# Mutating a minibinder against an Oryza Rx N-terminal domain-containing protein

The target is an Rx N-terminal domain-containing protein from Oryza.

Target sequence: MMNEAEREAVAIQLGWISDLLADTERLIASNRGYARDLLESIDDDTCPFTFAEIQDEIRDLRESRAVDAALDGIKEMLDDVRAILTRASSHGASSRSCN

Starting binder: MKSPFEFVIQLLANLAQLIKAVKKMKDLSSKDRKKIKKILKKIFAALKKIWKKFSKIKPPSPELEKEYKKQVKKVEKLLKELD

Backbone model:
């Protein structure tokens, strides 16, 4: 009974972190859209932005993609934790979730 | 709507709670505990990297920076206590 409660507490925390990661990804995707729209507006003949402004937007876009990769890595690592806990949970039991 | 910084701070707070919950698991083998600790340390490092990337885009307020440092120290302590 105590082990089951401990496992449930961990599963709840994993779920909350996963939900929060999904919300974070949605926010970052929204912000990246603005930066991309700005860069796509650049005209070779009549660019209104200075070189420094263009460099800043390119850097911001690159940093946003690095954040996406890091978020994906965290999701994979949480799945690894879940896998370890699932294997440990089934150690001495033959029960399976059919549903 | 939360800012990116508030999301990272909340993720760190939730990571701290996850570490506490893992610490309380009595039936977790030493091998599995070691594996989970290693993974949690990687998640922590990734969250700190994300904070740095957000800070390059737009610096956080002093209040957000203070809260971030508080959560970082909490997670560091909890990871050291996790065997």
């Amino acid at each position: 009974m105590m082990n089951e409660a401990e496992r449930e507490a961990v599963a709840i925390q994993l779920g909350w972190i996963s939900d929060l990661l999904a919300d974070t990804e949605r926010l970052i995707a929204s912000n990246r859209g603005y930066a991309r729209d700005l860069l796509e507006s650049i005209d070779d003949d009549t660019c209104p932005f200075t070189f420094a402004e263009i460099q800043d937007e390119i850097r911001d876009l690159r940093e946003s993609r690095a954040v996406d990769a890091a978020l994906d890595g965290i999701k994979e690592m949480l799945d690894d934790v879940r896998a370890i806990l699932t294997r440990a949970s089934s150690h001495g039991a033959s029960s399976r979730s059919c549903n | 709507m939360k800012s990116p910084f508030e999301f990272v701070i909340q993720l760190l707070a939730n990571l701290a709670q996850l570490i506490k919950a893992v610490k309380k698991m009595k039936d977790l083998s030493s091998k599995d505990r070691k594996k989970i600790k290693k993974i949690l340390k990687k998640i922590f490092a990734a969250l700190k990297k994300i904070w740095k990337k957000f800070s390059k885009i737009k610096p956080p307020s002093p209040e957000l920076e203070k809260e971030y440092k508080k959560q970082v120290k909490k997670v560091e302590k909890l990871l050291k206590e996790l065997d």

All structures here are predicted, and every change in binding is a computational model's judgment of them, not a measurement.

## M1Y, L11Y, L18F and I43W

Together, M1Y, L11Y, L18F and I43W rank far worse than the starting design, our first baseline. Binder L11, L18 and I43 originally meet hydrophobic target residues, including L20, I17 and M77 respectively. Aromatic rings may be too bulky there, but the mutant cannot be placed reliably enough to tell.

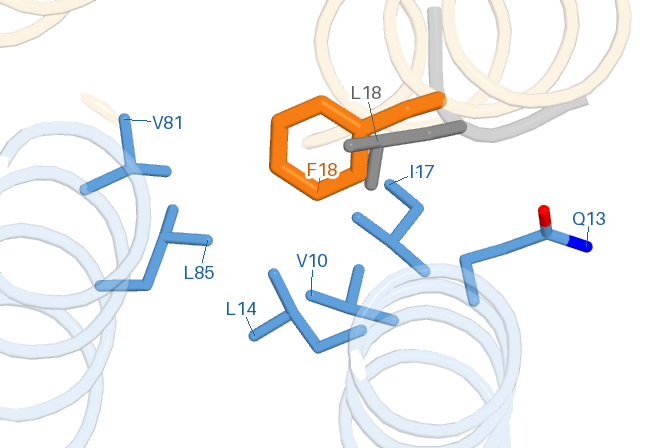
L18F near target Q13, L14 and I17, with the old side chain gray, the new one orange and target residues blue. Throughout, dashed lines are the polar contacts of just the one model drawn; the discussion ignores those that don't recur across predictions.

## P4E

P4E ranks better and becomes the baseline. The glutamate keeps proline's contact with target L27 and adds a hydrogen bond to N31. Proline's side chain cannot make that bond, which plausibly explains the gain.

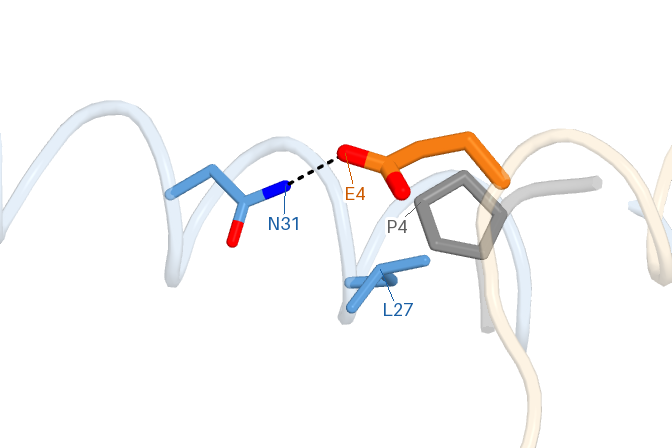
P4E beside target L27 and N31.

## M25I

M25I underperforms in silico. From a binder loop, methionine reaches target R7, V10 and L85, whereas the shorter, branched isoleucine retains only V10. Lost reach is the likely cost in this setting.

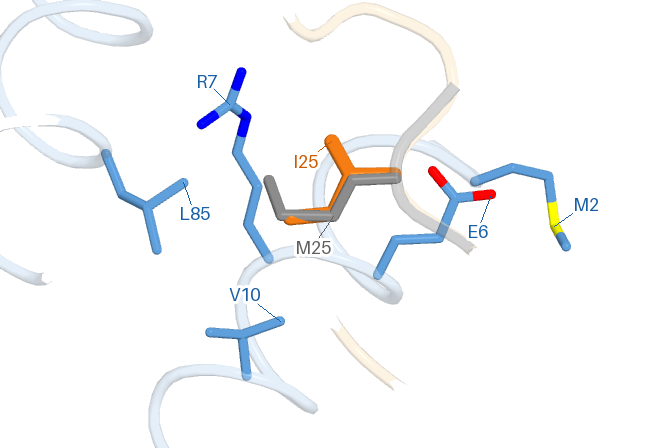
M25I with target R7, V10 and L85.

## V22I

V22I leaves the ranking about where it was and is not kept. Either side chain rests against target V10, so the extra carbon finds no new partner.

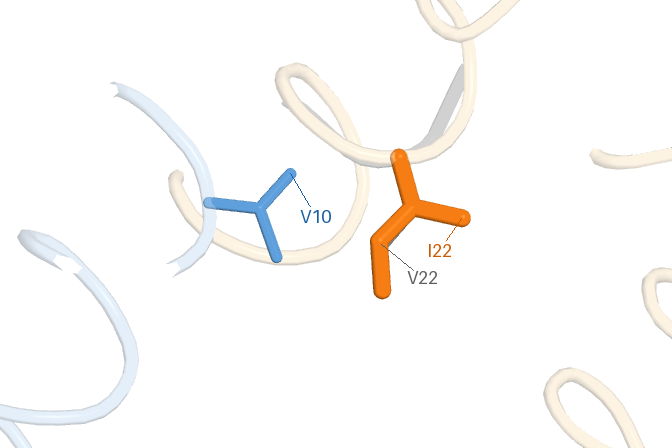
V22I beside target V10.

## V22P, L28D, L47I and K56E

The combination of V22P, L28D, L47I and K56E is computed to be strongly unfavorable. Binder V22 and L47 normally contact target V10 and I74, but the mutant has no dependable placement. Proline in the first helix is one suspect, and a new acid near target E63 is another.

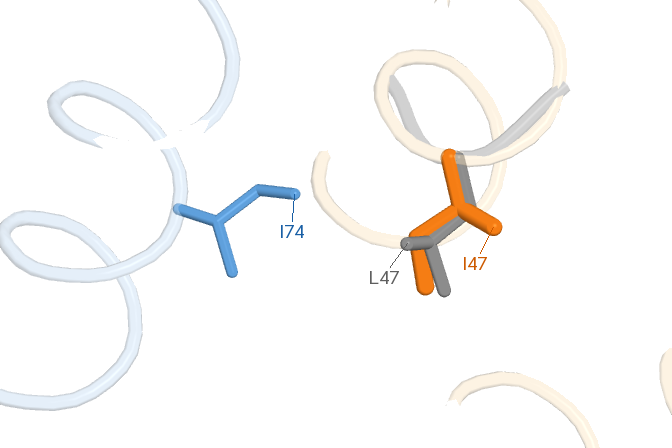
L47I laid onto the baseline's pose, beside target I74.

## L11V, K24R, D32L and K35V

With L11V, K24R, D32L and K35V, the design is far less likely to bind, by the model. Valine shortens the binder side chain facing target L20 and L21, while positions 32 and 35 lose their charges beside target I84. The predicted complex is too uncertain to assign blame.

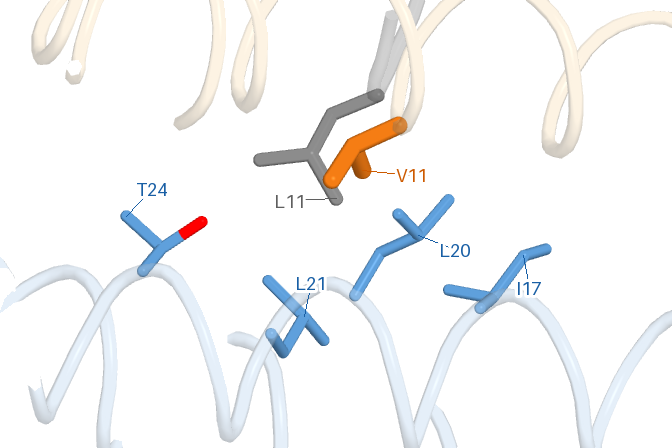
L11V near target I17, L20, L21 and T24.

## F7L, L47D, F54E and I57T

The mutant carrying F7L, L47D, F54E and I57T ranks far worse. Binder L7 loses target D23 and L27, D47 lets go of target I74, and T57 only grazes target E63. Binder E54 trades packing against target I28 and V67 for a like charge near E63. Thinner hydrophobic contact and repulsion probably both contribute.

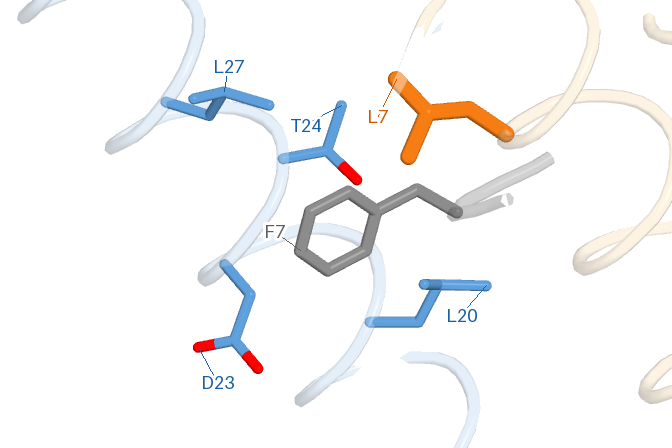
F7L with target L20, D23, T24 and L27.

## N14V

N14V underperforms badly in silico. Asparagine lies against target I17, and valine extends that contact to Q13, W16 and L20, while binder Q17 settles against target Q13. These added contacts do not explain the loss.

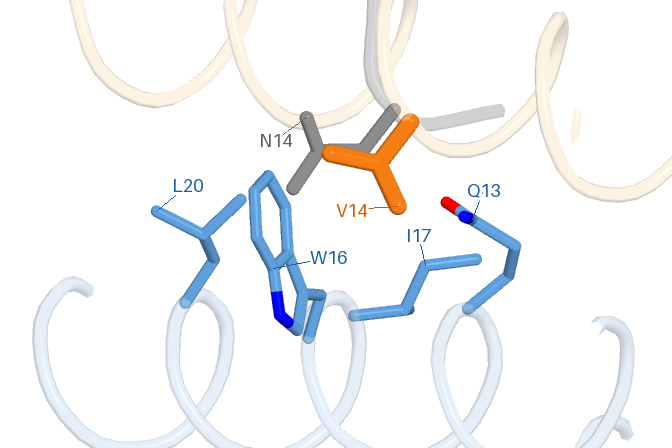
N14V among target Q13, W16, I17 and L20.

## Q17N

Q17N is computed to be roughly neutral, so the baseline stands. Both amides only brush target Q13, leaving little for a shorter side chain to lose.

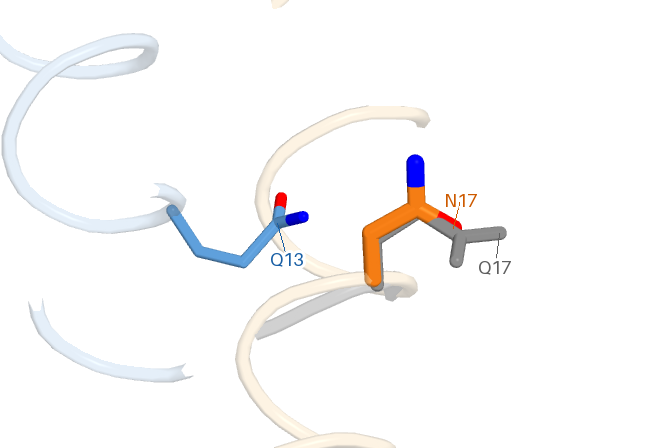
Q17N beside target Q13.

## L15Y, I39E and L47I

Combining L15Y, I39E and L47I makes binding less likely, by the model. Binder position 39 loses target M77 and brings a negative charge up to D80, a plausible penalty. However, binder I47 also loosens from target I74, and binder K35 leaves target I84, so the cause is not isolated.

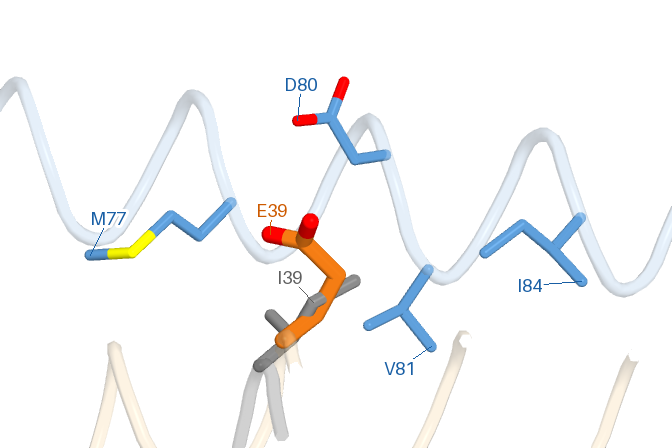
I39E with target M77, D80, V81 and I84.

## K2M, A21K and K35E

K2M, A21K and K35E together outperform the baseline in silico and are carried forward. Where alanine touched target V10, binder K21 lies along target A9 and Q13 and hydrogen-bonds to the latter. Binder N14 gains its own bond to target Q13 and contact with L20, although binder E4 loses its bond to target N31.

Positions 2 and 35 keep their previous contacts. The polar network around target Q13 is an attractive explanation, but none of these mutations is tested alone.

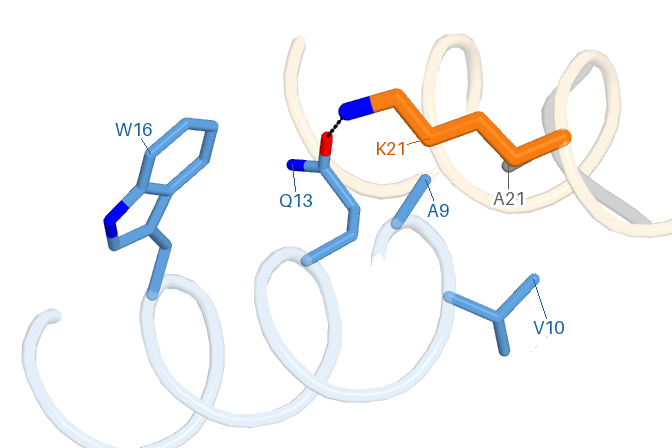
A21K near target A9, V10, Q13 and W16.

## E4Q, I39R, L40I and K42A

E4Q, I39R, L40I and K42A collectively rank level with the baseline and are dropped. Binder R39 preserves contact with target M77, D80 and V81 and adds a salt bridge to D80, while binder A42 still reaches target M77. Arginine's long aliphatic stem may stand in for isoleucine, but the set brings no net gain.

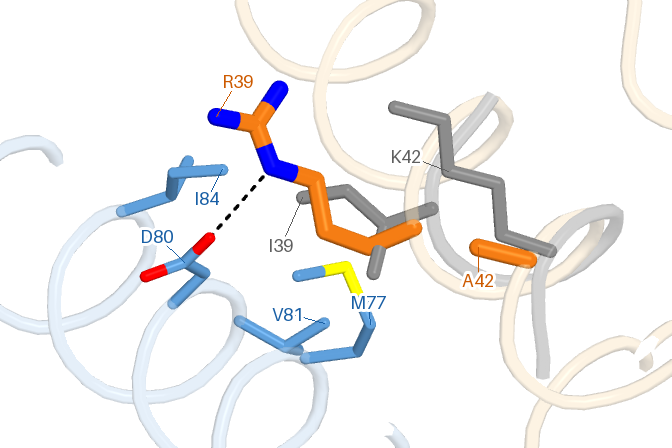
I39R and K42A with target M77, D80 and V81.

## I57K

I57K makes little computed difference and is not retained. Lysine stays against target D60 but loses E63, forming a salt bridge with neither acid. Elsewhere, binder E4 recovers its bond to target N31.

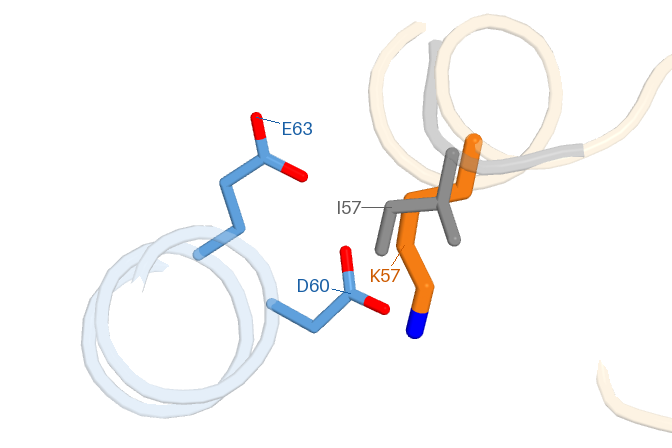
I57K beside target D60 and E63.

## L11K

On its own, L11K ranks far worse. Leucine sits against target L20 and L21, and with lysine no trustworthy arrangement emerges. Pressing a charge into this hydrophobic patch is probably costly. The earlier tyrosine and valine mutants fit a need for leucine's size as well, though both carry other changes.

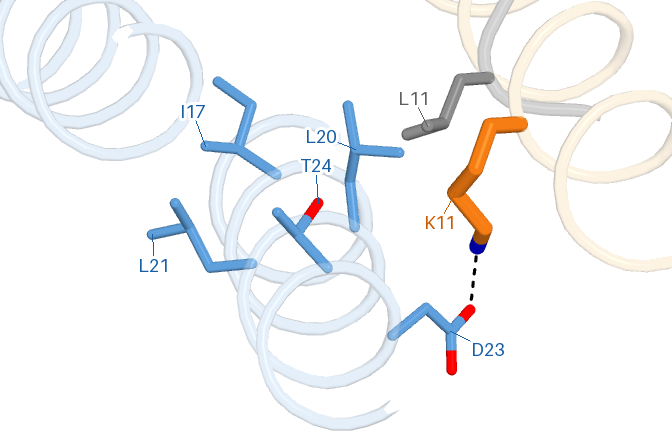
L11K near target I17, L20, L21 and T24.

## K26N

The ranking hardly moves with K26N, and lysine stays. A backbone hydrogen bond to target E6 gives way to a glancing contact with N3, suggesting that this particular bond is dispensable.

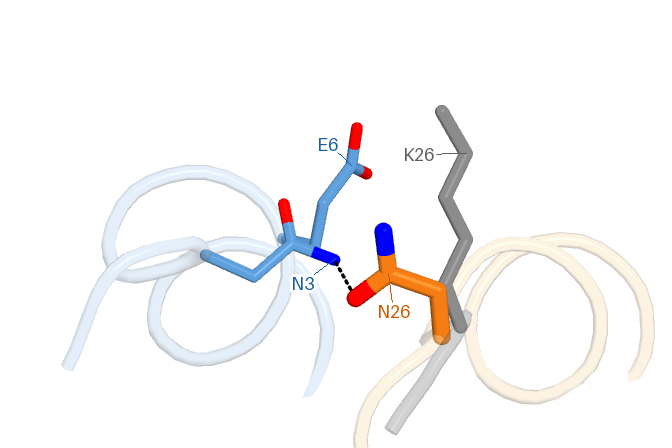
K26N with target N3 and E6.

## M25N, I36L and I39M

As a set, M25N, I36L and I39M are computed to be highly unfavorable. Binder position 25 exchanges target R7, V10 and L85 for M2, and binder D27 loses its salt bridge to target R7. On the binder's second helix, L36 shifts from target L85 to V81, and M39 keeps only target D80. New contacts elsewhere apparently cannot offset these losses.

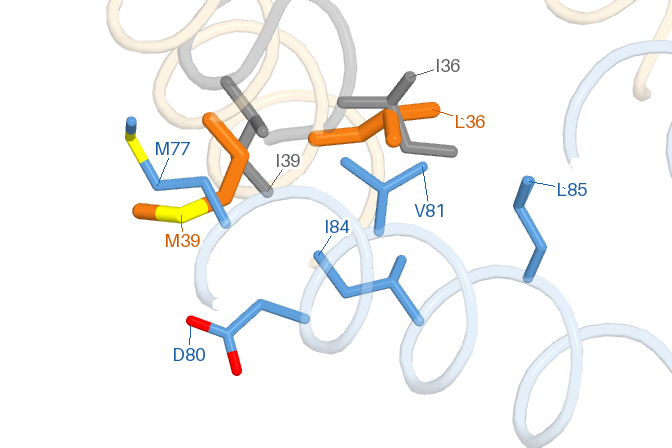
I39M and I36L with target M77, D80, V81, I84 and L85.

## F5H, M25I, K53S and K80D

The mutant with F5H, M25I, K53S and K80D ranks better and becomes the baseline. Binder S53 hydrogen-bonds to target E63, replacing lysine's salt bridge there and its contacts with A66 and V67. Binder K56 also closes against target E63. Positions 5 and 80 have no consistent target contact before or after.

M25I was unfavorable alone on an earlier baseline, but here isoleucine reaches target E6 and R7 as well as V10, and the backbone of binder K26 bonds to target N3. The loop may be seated differently, or the other mutations may outweigh a remaining cost.

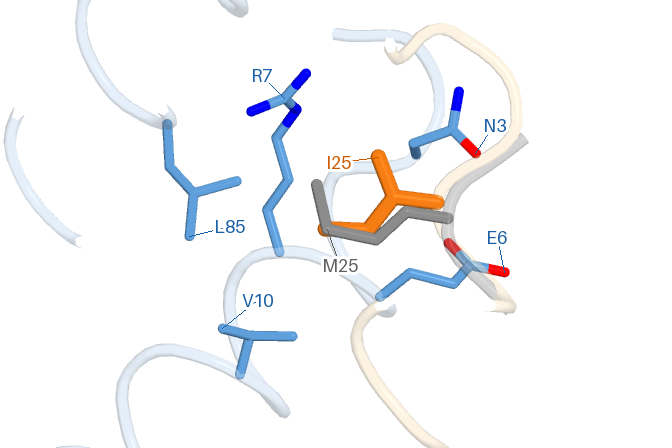
M25I near target N3, E6, R7 and V10.

## The final design

This last baseline is the best of the run, ranking far better than the start, with a confidently predicted interface. It carries K2M, P4E, F5H, A21K, M25I, K35E, K53S and K80D.

Final sequence: MMSEHEFVIQLLANLAQLIKKVKKIKDLSSKDRKEIKKILKKIFAALKKIWKSFSKIKPPSPELEKEYKKQVKKVEKLLDELD

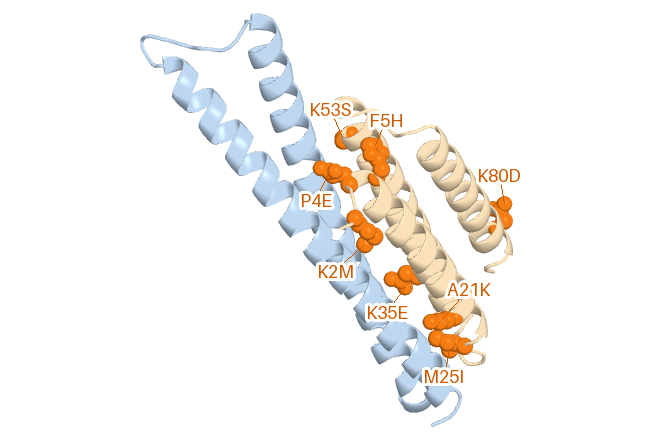
The final complex, with the target pale blue, the binder pale orange and side chains that differ from the start as orange spheres.

## What this target wants from a binder

The predictions favor two helices that keep their hydrophobic faces. On the first, binder F7, L11 and L18 cover the target's L14, I17, L20, L21 and L27. On the second, binder I36, I39, I43, L47, I50 and F54 follow the target helix from V67 to L85. The evidence is most direct for L11, while the others rest on combined mutations or contacts alone.

Around this core, the favored designs offer polar partners: binder E4 for target N31, binder N14 and K21 for target Q13, and binder S53 and K56 for target E63. In the final model, binder D27 pairs with target R7, and binder D32 and E35 with target R87. Loop position 25 appears to want a hydrophobic side chain that reaches both target R7 and V10.

The predictions argue against lysine at binder position 11 and valine at 14. More tentatively, they disfavor acids at 39, 47 and 54, added aromatic bulk in the core, and proline at 22. An extra contact or salt bridge does not by itself ensure better predicted binding.